The target was the bacterial plasmid maintenance system killer protein.

Target sequence: MIKDFKDKGLSELFETGKTSKIDQKMHQRIKVRLDRLEQAASPSDMRLPGFNFHPLSGFNPTRYTVHVNGPWCITFEFLNGDAYNVDFEQYH

Starting nanobody, numbered sequentially along the chain: EVQLVESGGGLVQPGRSLTLSCAASGFTFDDFSMGWYRQAPGKQRELVAAIDDGSTYYADSVKGRFTISRDNAKNSIYLQMNSLRPEDTALYYCAAADQRTDEEYWGQGTQVTVSS

Folding the sequences together gives this model.
């Protein structure tokens, strides 16, 4: 389960289905990825074709990333079946 | 060496059904997650359904109409598409991601056209 968000746009989109803080063209891809993250039991459940899932170097605890669109990614920590500090970042 | 070959696309009338197949070769199915994507003209490629060894995922637009399934003995996945609508018209791709690595593989696609 997703336990918290660092990004308000993500939390609004996940909880209400809409937000003005993120370009609408990305909303469907974000919803797909957050829906999968909500059901995930381990980080590897995010390793689906097209997600470009991988761990980010230099973080303790480990942070993971999945690609959304262009430079935009969803990042998160994962512990005991739960996702924490879910954020929306430009990566690269 | 990994190859994904889609089949089963075609032209059908609204309300009808199709089954897509994706045959995989060059790997053992147990280590991969698999999925179906589609891309309609002028739209971004979108995930339709996915399956791994523990779960399935469906896009909201297809829930209750489409079913993904997996046959490990035949190294194949299937997409049963029922109650087809014109908005389901797209090029449908099979895709696979290696659970051990970051490698992904994509098929060439099979066209589904839903029109009266």
């Amino acid at each position: 389960m997703i336990k918290d968000f660092k990004d308000k746009g993500l939390s609004e989109l996940f909880e209400t289905g809409k937000t003005s803080k993120i370009d609408q063209k990305m909303h469907q891809r974000i919803k797909v990825r957050l829906d999968r993250l909500e059901q995930a039991a381990s980080p590897s459940d995010m390793r689906l074709p097209g997600f470009n899932f991988h761990p980010l170097s230099g973080f303790n605890p480990t942070r993971y990333t999945v690609h959304v669109n262009g430079p935009w990614c969803i990042t998160f920590e994962f512990l005991n079946g739960d996702a924490y500090n879910v954020d929306f970042e430009q990566y690269h | 060496e990994v190859q994904l070959v889609e089949s089963g696309g075609g032209l059908v009338q609204p309300g009808r059904s199709l089954t897509l197949s994706c045959a995989a070769s060059g790997f053992t199915f147990d280590d991969f997650s698999m999925g179906w994507y589609r891309q309609a003209p002028g739209k971004q490629r979108e995930l339709v359904a996915a399956i791994d060894d523990g779960s399935t995922y469906y896009a909201d637009s297809v829930k209750g109409r489409f079913t993904i399934s997996r046959d490990n003995a035949k190294n194949s996945i299937y997409l049963q598409m029922n109650s087809l609508r014109p908005e389901d018209t797209a090029l449908y791709y099979c895709a696979a991601a290696d659970q051990r690595t970051d490698e992904e593989y994509w098929g060439q696609g099979t066209q589904v056209t839903v029109s009266s």

All structures and changes in binding described here were predicted, not measured.

The first step combined S33T in the binder's CDR1 with S55G in CDR2. S33 had hydrogen-bonded to the backbone of target R47 and rested against L48, while S55 had hydrogen-bonded to target R36. Put simply, the pair was predicted to make the binder stick far less tightly, and the starting design was retained. The variant could not be placed reliably on the target. Crowding by the added methyl group or loss of the S55 hydroxyl could have been responsible.

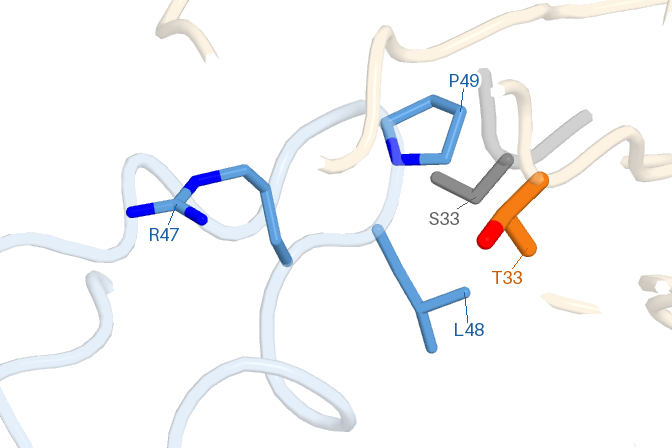
S33T beside target R47, L48 and P49, with the old side chain in gray, the new one in orange and target residues in blue. The close-ups each come from a single predicted structure, whose polar contacts are dashed; the discussion ignores those that don't recur across predictions.

The next change, E104I in CDR3, replaced a glutamate that lay against target P49 and hydrogen-bonded to the G50 backbone. Binding was expected to be much weaker than for the starting design, and the change was dropped. No dependable binding geometry emerged. Isoleucine cannot form that side-chain hydrogen bond, which suggested that nonpolar contact alone was insufficient here.

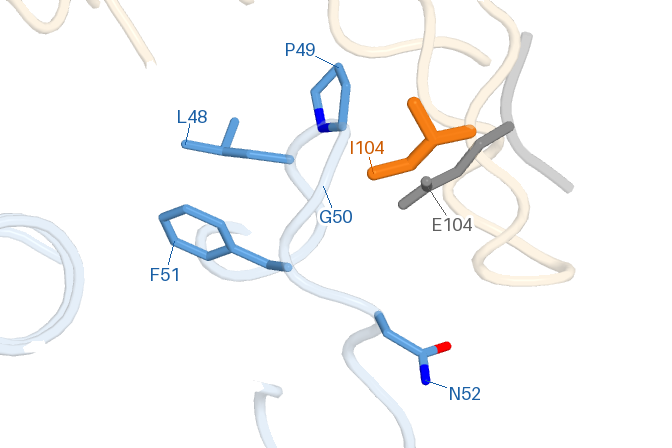
E104I, overlaid on the earlier design's pose, with target L48 to N52.

Step 3 paired S33D, at the serine contacting target R47 and L48, with A97W, at a CDR3 alanine touching target P49. This binder was a far weaker predicted hit than the starting design and was discarded. Its contacts were uncertain, but either a partly buried charge or an indole in place of a methyl group might have disrupted the fit.

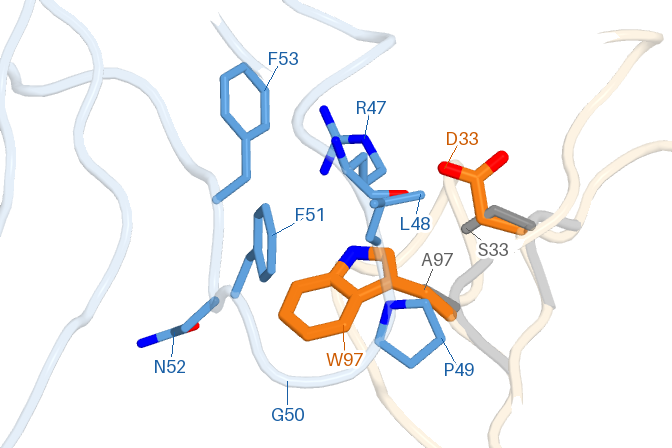
A97W and S33D, overlaid on the earlier design's pose, with target R47 to F53.

S33F altered the same serine, together with Q99N at a CDR3 residue whose backbone hydrogen-bonded to target R47. Introduced into this binder, the pair was a large setback for predicted binding and was not kept. The modelled complex was unreliable. Phenylalanine added bulk and removed a hydroxyl, a plausible cause, although Q99N could also have contributed.

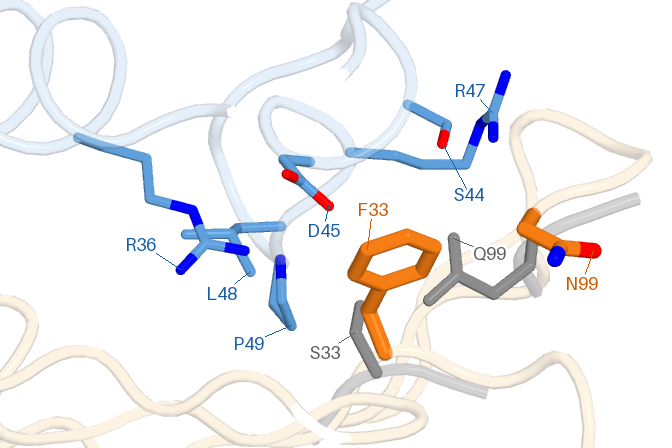
S33F and Q99N with target R36, S44, D45 and R47 to P49.

In step 5, A95Y enlarged another CDR3 alanine that sat against target P49. Put simply, the binder was predicted to hold the target far less tightly, so alanine stayed. No trustworthy pose was found, possibly because the space beside the proline could hold a methyl group but not an aromatic ring.

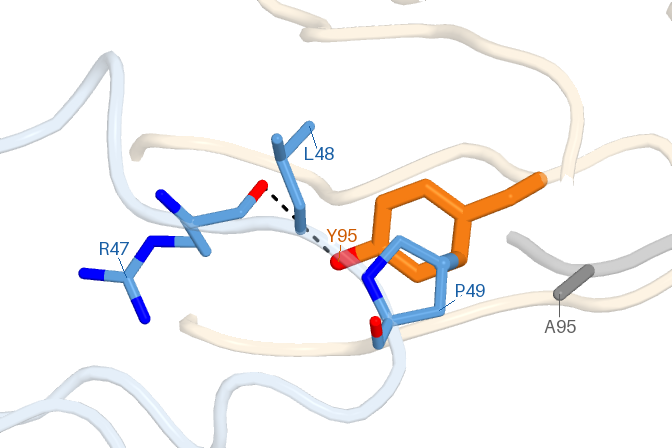
A95Y with target R47, L48 and P49.

Step 6 made two CDR2 changes, D52S and T56E. D52 had formed a salt bridge with target R36 but also lay near the like charge of target D45, while T56 only grazed target R36 and Q39. Binding was expected to be stronger than for the starting design, and this variant became the best design so far. S52 hydrogen-bonded to target R36, and the E56 backbone to target Q39. Serine probably relieved repulsion from D45 while still engaging the arginine, although this step did not separate the two changes.

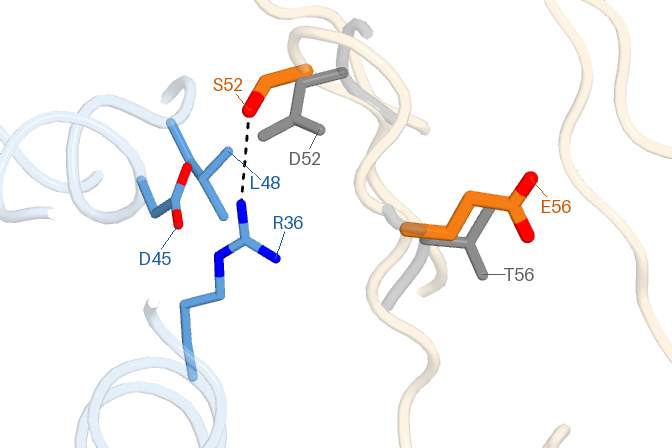
D52S and T56E with target R36, D45 and L48.

T101A and E104K were then made in that design. T101 had no persistent target contact, whereas E104 still engaged target P49 and G50. The resulting binder was a much weaker predicted hit than the best design so far and was set aside. Its placement was unresolved. As with E104I, loss of the carboxylate that bonded to the target backbone was a likely cause, though T101A was not tested alone.

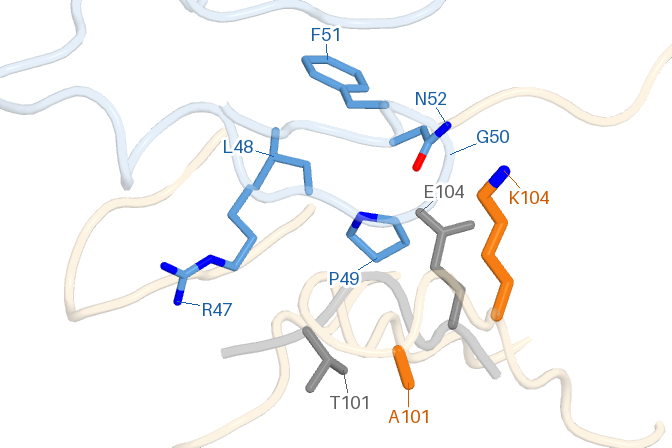
E104K and T101A with target R47 to N52.

Step 8 combined S33W with D102G's neighbouring-size alternative, D102S. S33 had bonded to the backbone of target R47, and D102 in CDR3 had formed a salt bridge with its side chain. Together, the changes were a severe setback for computed binding and were rejected. No clear bound arrangement was obtained. Both interactions with R47 were presumably lost, and tryptophan may have been too large for the site.

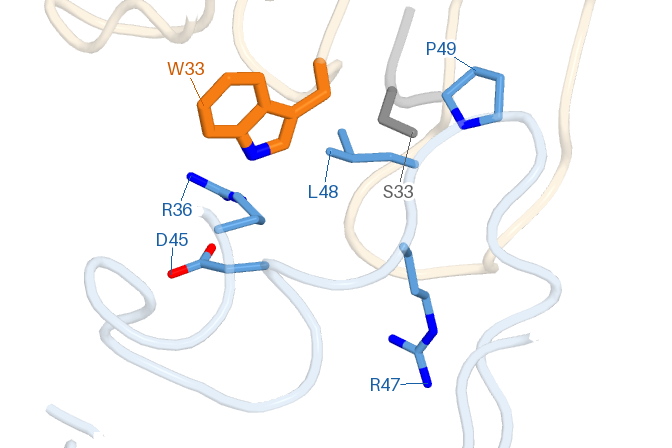
S33W with target R36, D45 and R47 to P49.

Next, Y57W replaced a CDR2 tyrosine that leaned on target V32 and R36. Put simply, the change was predicted to make the binder stick more tightly, and it was carried forward with D52S and T56E. W57 kept both contacts and added a hydrogen bond to target D35. The indole probably suited this helix because it offered a broad face to the valine and arginine and an NH donor to the aspartate.

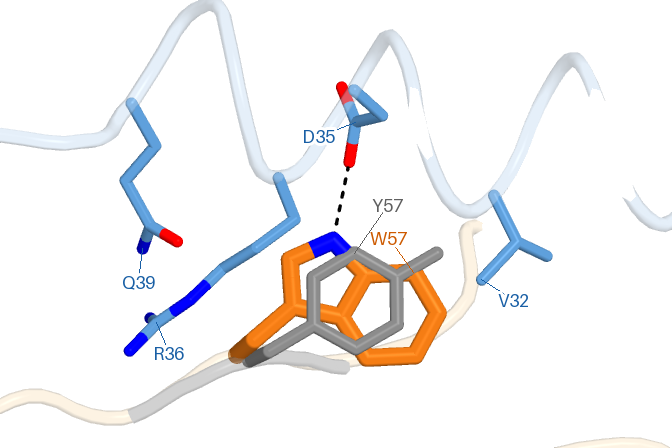
Y57W with target V32, D35, R36 and Q39.

Step 10 introduced S33Y alone, at the serine that bonded to the target R47 backbone and touched L48. Binding was expected to be far weaker than for the best design so far, and serine was retained. The variant had no reliable pose. Every replacement tried here was larger than serine, suggesting a need for a small side chain with a closely held hydroxyl.

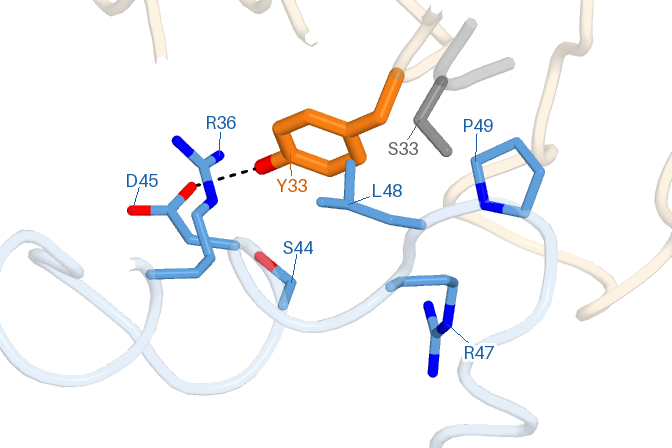
S33Y with target R36, S44, D45 and R47 to P49.

E56T then restored threonine at a position whose backbone hydrogen-bonded to target Q39. This binder was a predicted hit comparable to the best design so far, which kept E56. T56 made the same backbone bond, so the glutamate side chain appeared dispensable. This pointed to D52S as the likelier source of the gain in step 6.

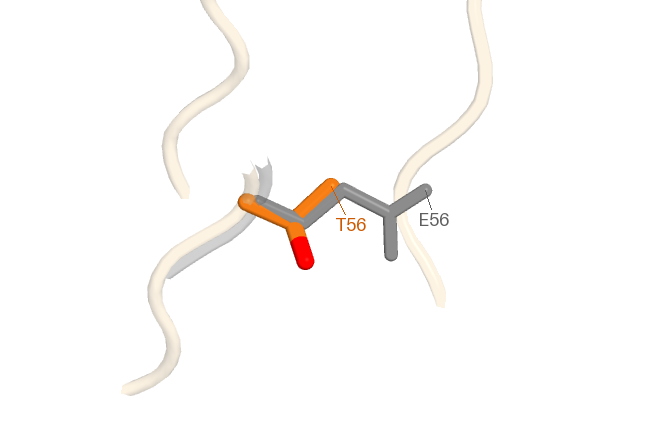
E56T, with no target residue near enough to be drawn.

Step 12 paired G35H in CDR1 with Y58H in CDR2. Binder G35 had only brushed target P49, and binder Y58 had made similarly light contact with target D35. Introduced together, the histidines were a major setback for predicted binding and were not adopted. Their contacts could not be established. A ring replacing glycine might have crowded the proline, or either change might have disturbed the nanobody itself.

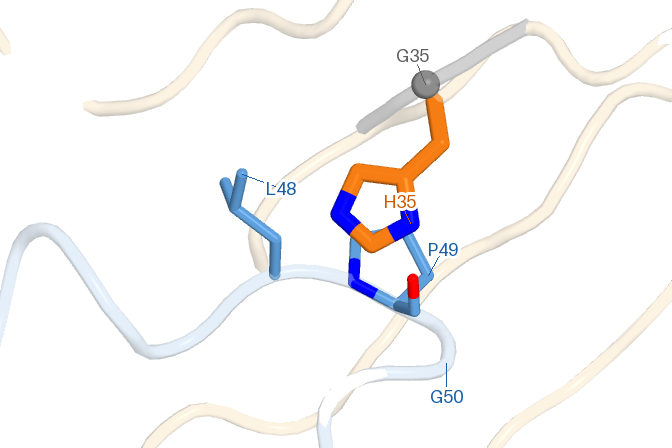
G35H, overlaid on the earlier design's pose, with target L48, P49 and G50.

In step 13, W57Y was combined with Q99L. W57 had covered target V32 and R36 and bonded to D35, while the Q99 backbone had bonded to target R47. Put simply, the pair was predicted to loosen the binder's hold, and neither change was kept. Y57 touched all three helix residues but lacked the D35 hydrogen bond, and binder S52 lost its bond to target R36. L99 preserved the backbone bond and also rested against target R47. In light of step 9, removing the tryptophan was the likelier cause.

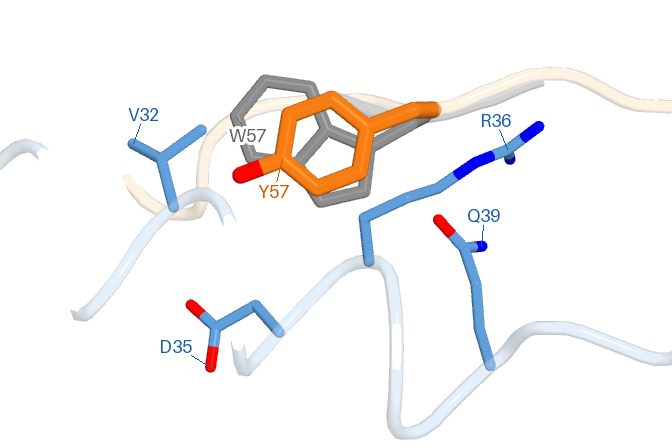
W57Y with target V32, D35, R36 and Q39.

D102G next replaced the aspartate that formed a salt bridge with target R47. Binding was expected to be on par with the best design so far, which stayed unchanged. G102 made only glancing contact with R47. The salt bridge therefore seemed to contribute little, perhaps because water solvated the separate charges nearly as well. This also made S33W the more probable cause of the loss in step 8.

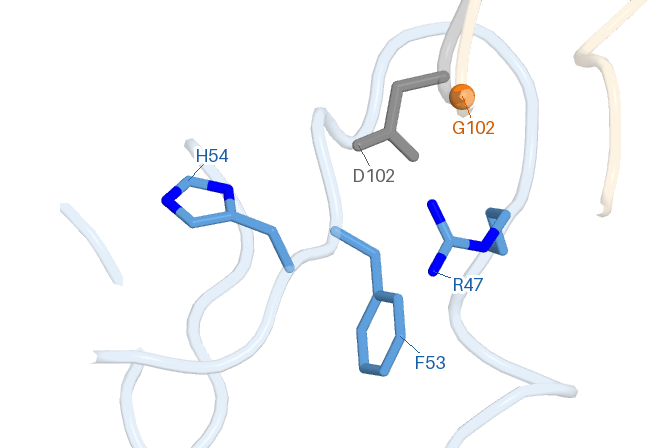
D102G with target R47, F53 and H54.

E56D shortened the side chain of the residue whose backbone bonded to target Q39. The resulting binder was a predicted hit of similar strength to the best design so far, and E56 remained. D56 made the same bond, consistent with a main-chain contact served equally by glutamate, threonine or aspartate.

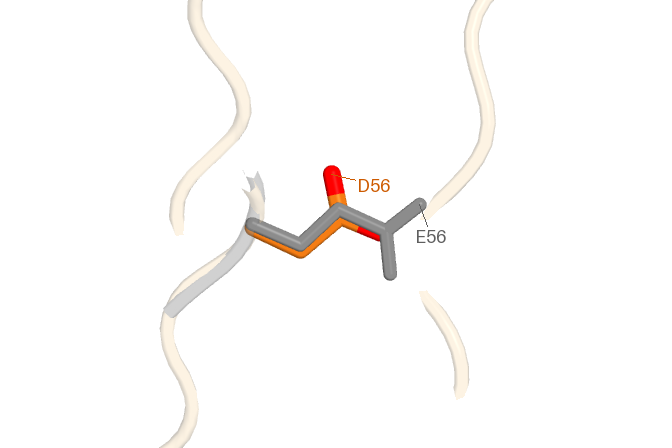
E56D, with no target residue within drawing range.

Step 16 combined F29I in CDR1 with D102G. F29 had no lasting contact with the target, and D102 had paired with target R47. Introduced together, the changes were an improvement for predicted binding, and both were kept. I29 likewise made no stable target contact, and G102 only skimmed R47, so the contacts did not explain the gain. Because D102G alone had been neutral, F29I was implicated, by itself or in combination, possibly through an effect on loop conformation.

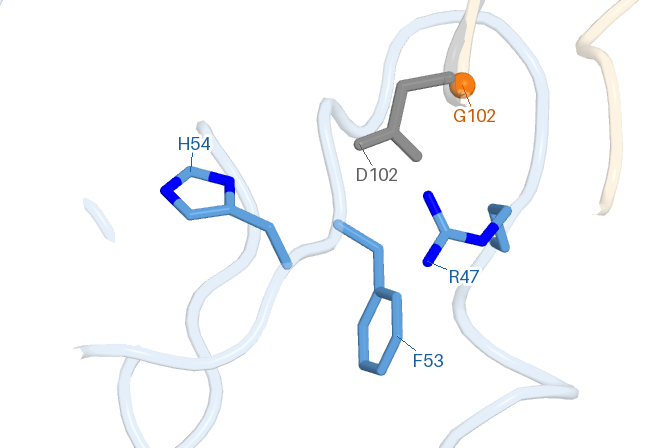
D102G beside target R47, F53 and H54.

The best design overall carried F29I, D52S, T56E, Y57W and D102G. It was predicted to bind far better than the starting design, with a confidently modelled interface.

Final sequence: EVQLVESGGGLVQPGRSLTLSCAASGFTIDDFSMGWYRQAPGKQRELVAAISDGSEWYADSVKGRFTISRDNAKNSIYLQMNSLRPEDTALYYCAAADQRTGEEYWGQGTQVTVSS

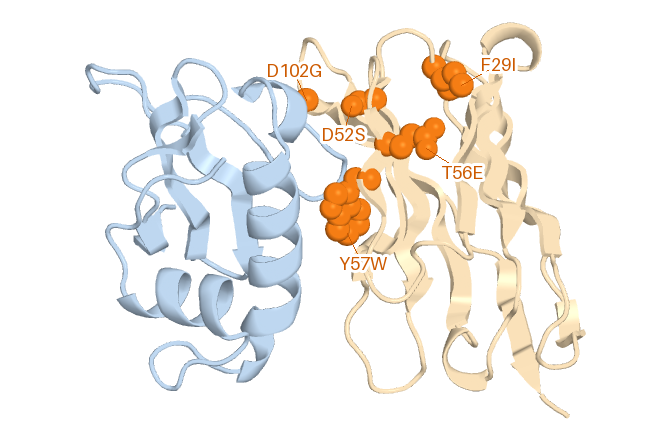
The whole final complex, with the target in pale blue, the binder in pale orange and side chains differing from the start as orange spheres.

Overall, the predictions favored a close fit around the target loop from R47 to F51. Small binder residues lined it, with S33 and A50 against target L48, and A95 and A97 against target P49. Binder S33, Y37 and E104 hydrogen-bonded to the loop's backbone, the Q99 backbone bonded to target R47, and hydrophobic binder L47 bridged target V32 and F51. Along the target helix from V32 to Q39, the preferred design placed tryptophan at binder position 57 and neutral serines at 52 and 55 to engage target R36. Binder position 56 tolerated all three side chains tried, and the salt bridge from 102 was dispensable. The predictions argued against added bulk at binder positions 33 and 95 and against losing the glutamate at 104. Less certainly, since the evidence came from paired changes, they also disfavored large residues at 35 and 97 and a negative charge at 52, near target D45.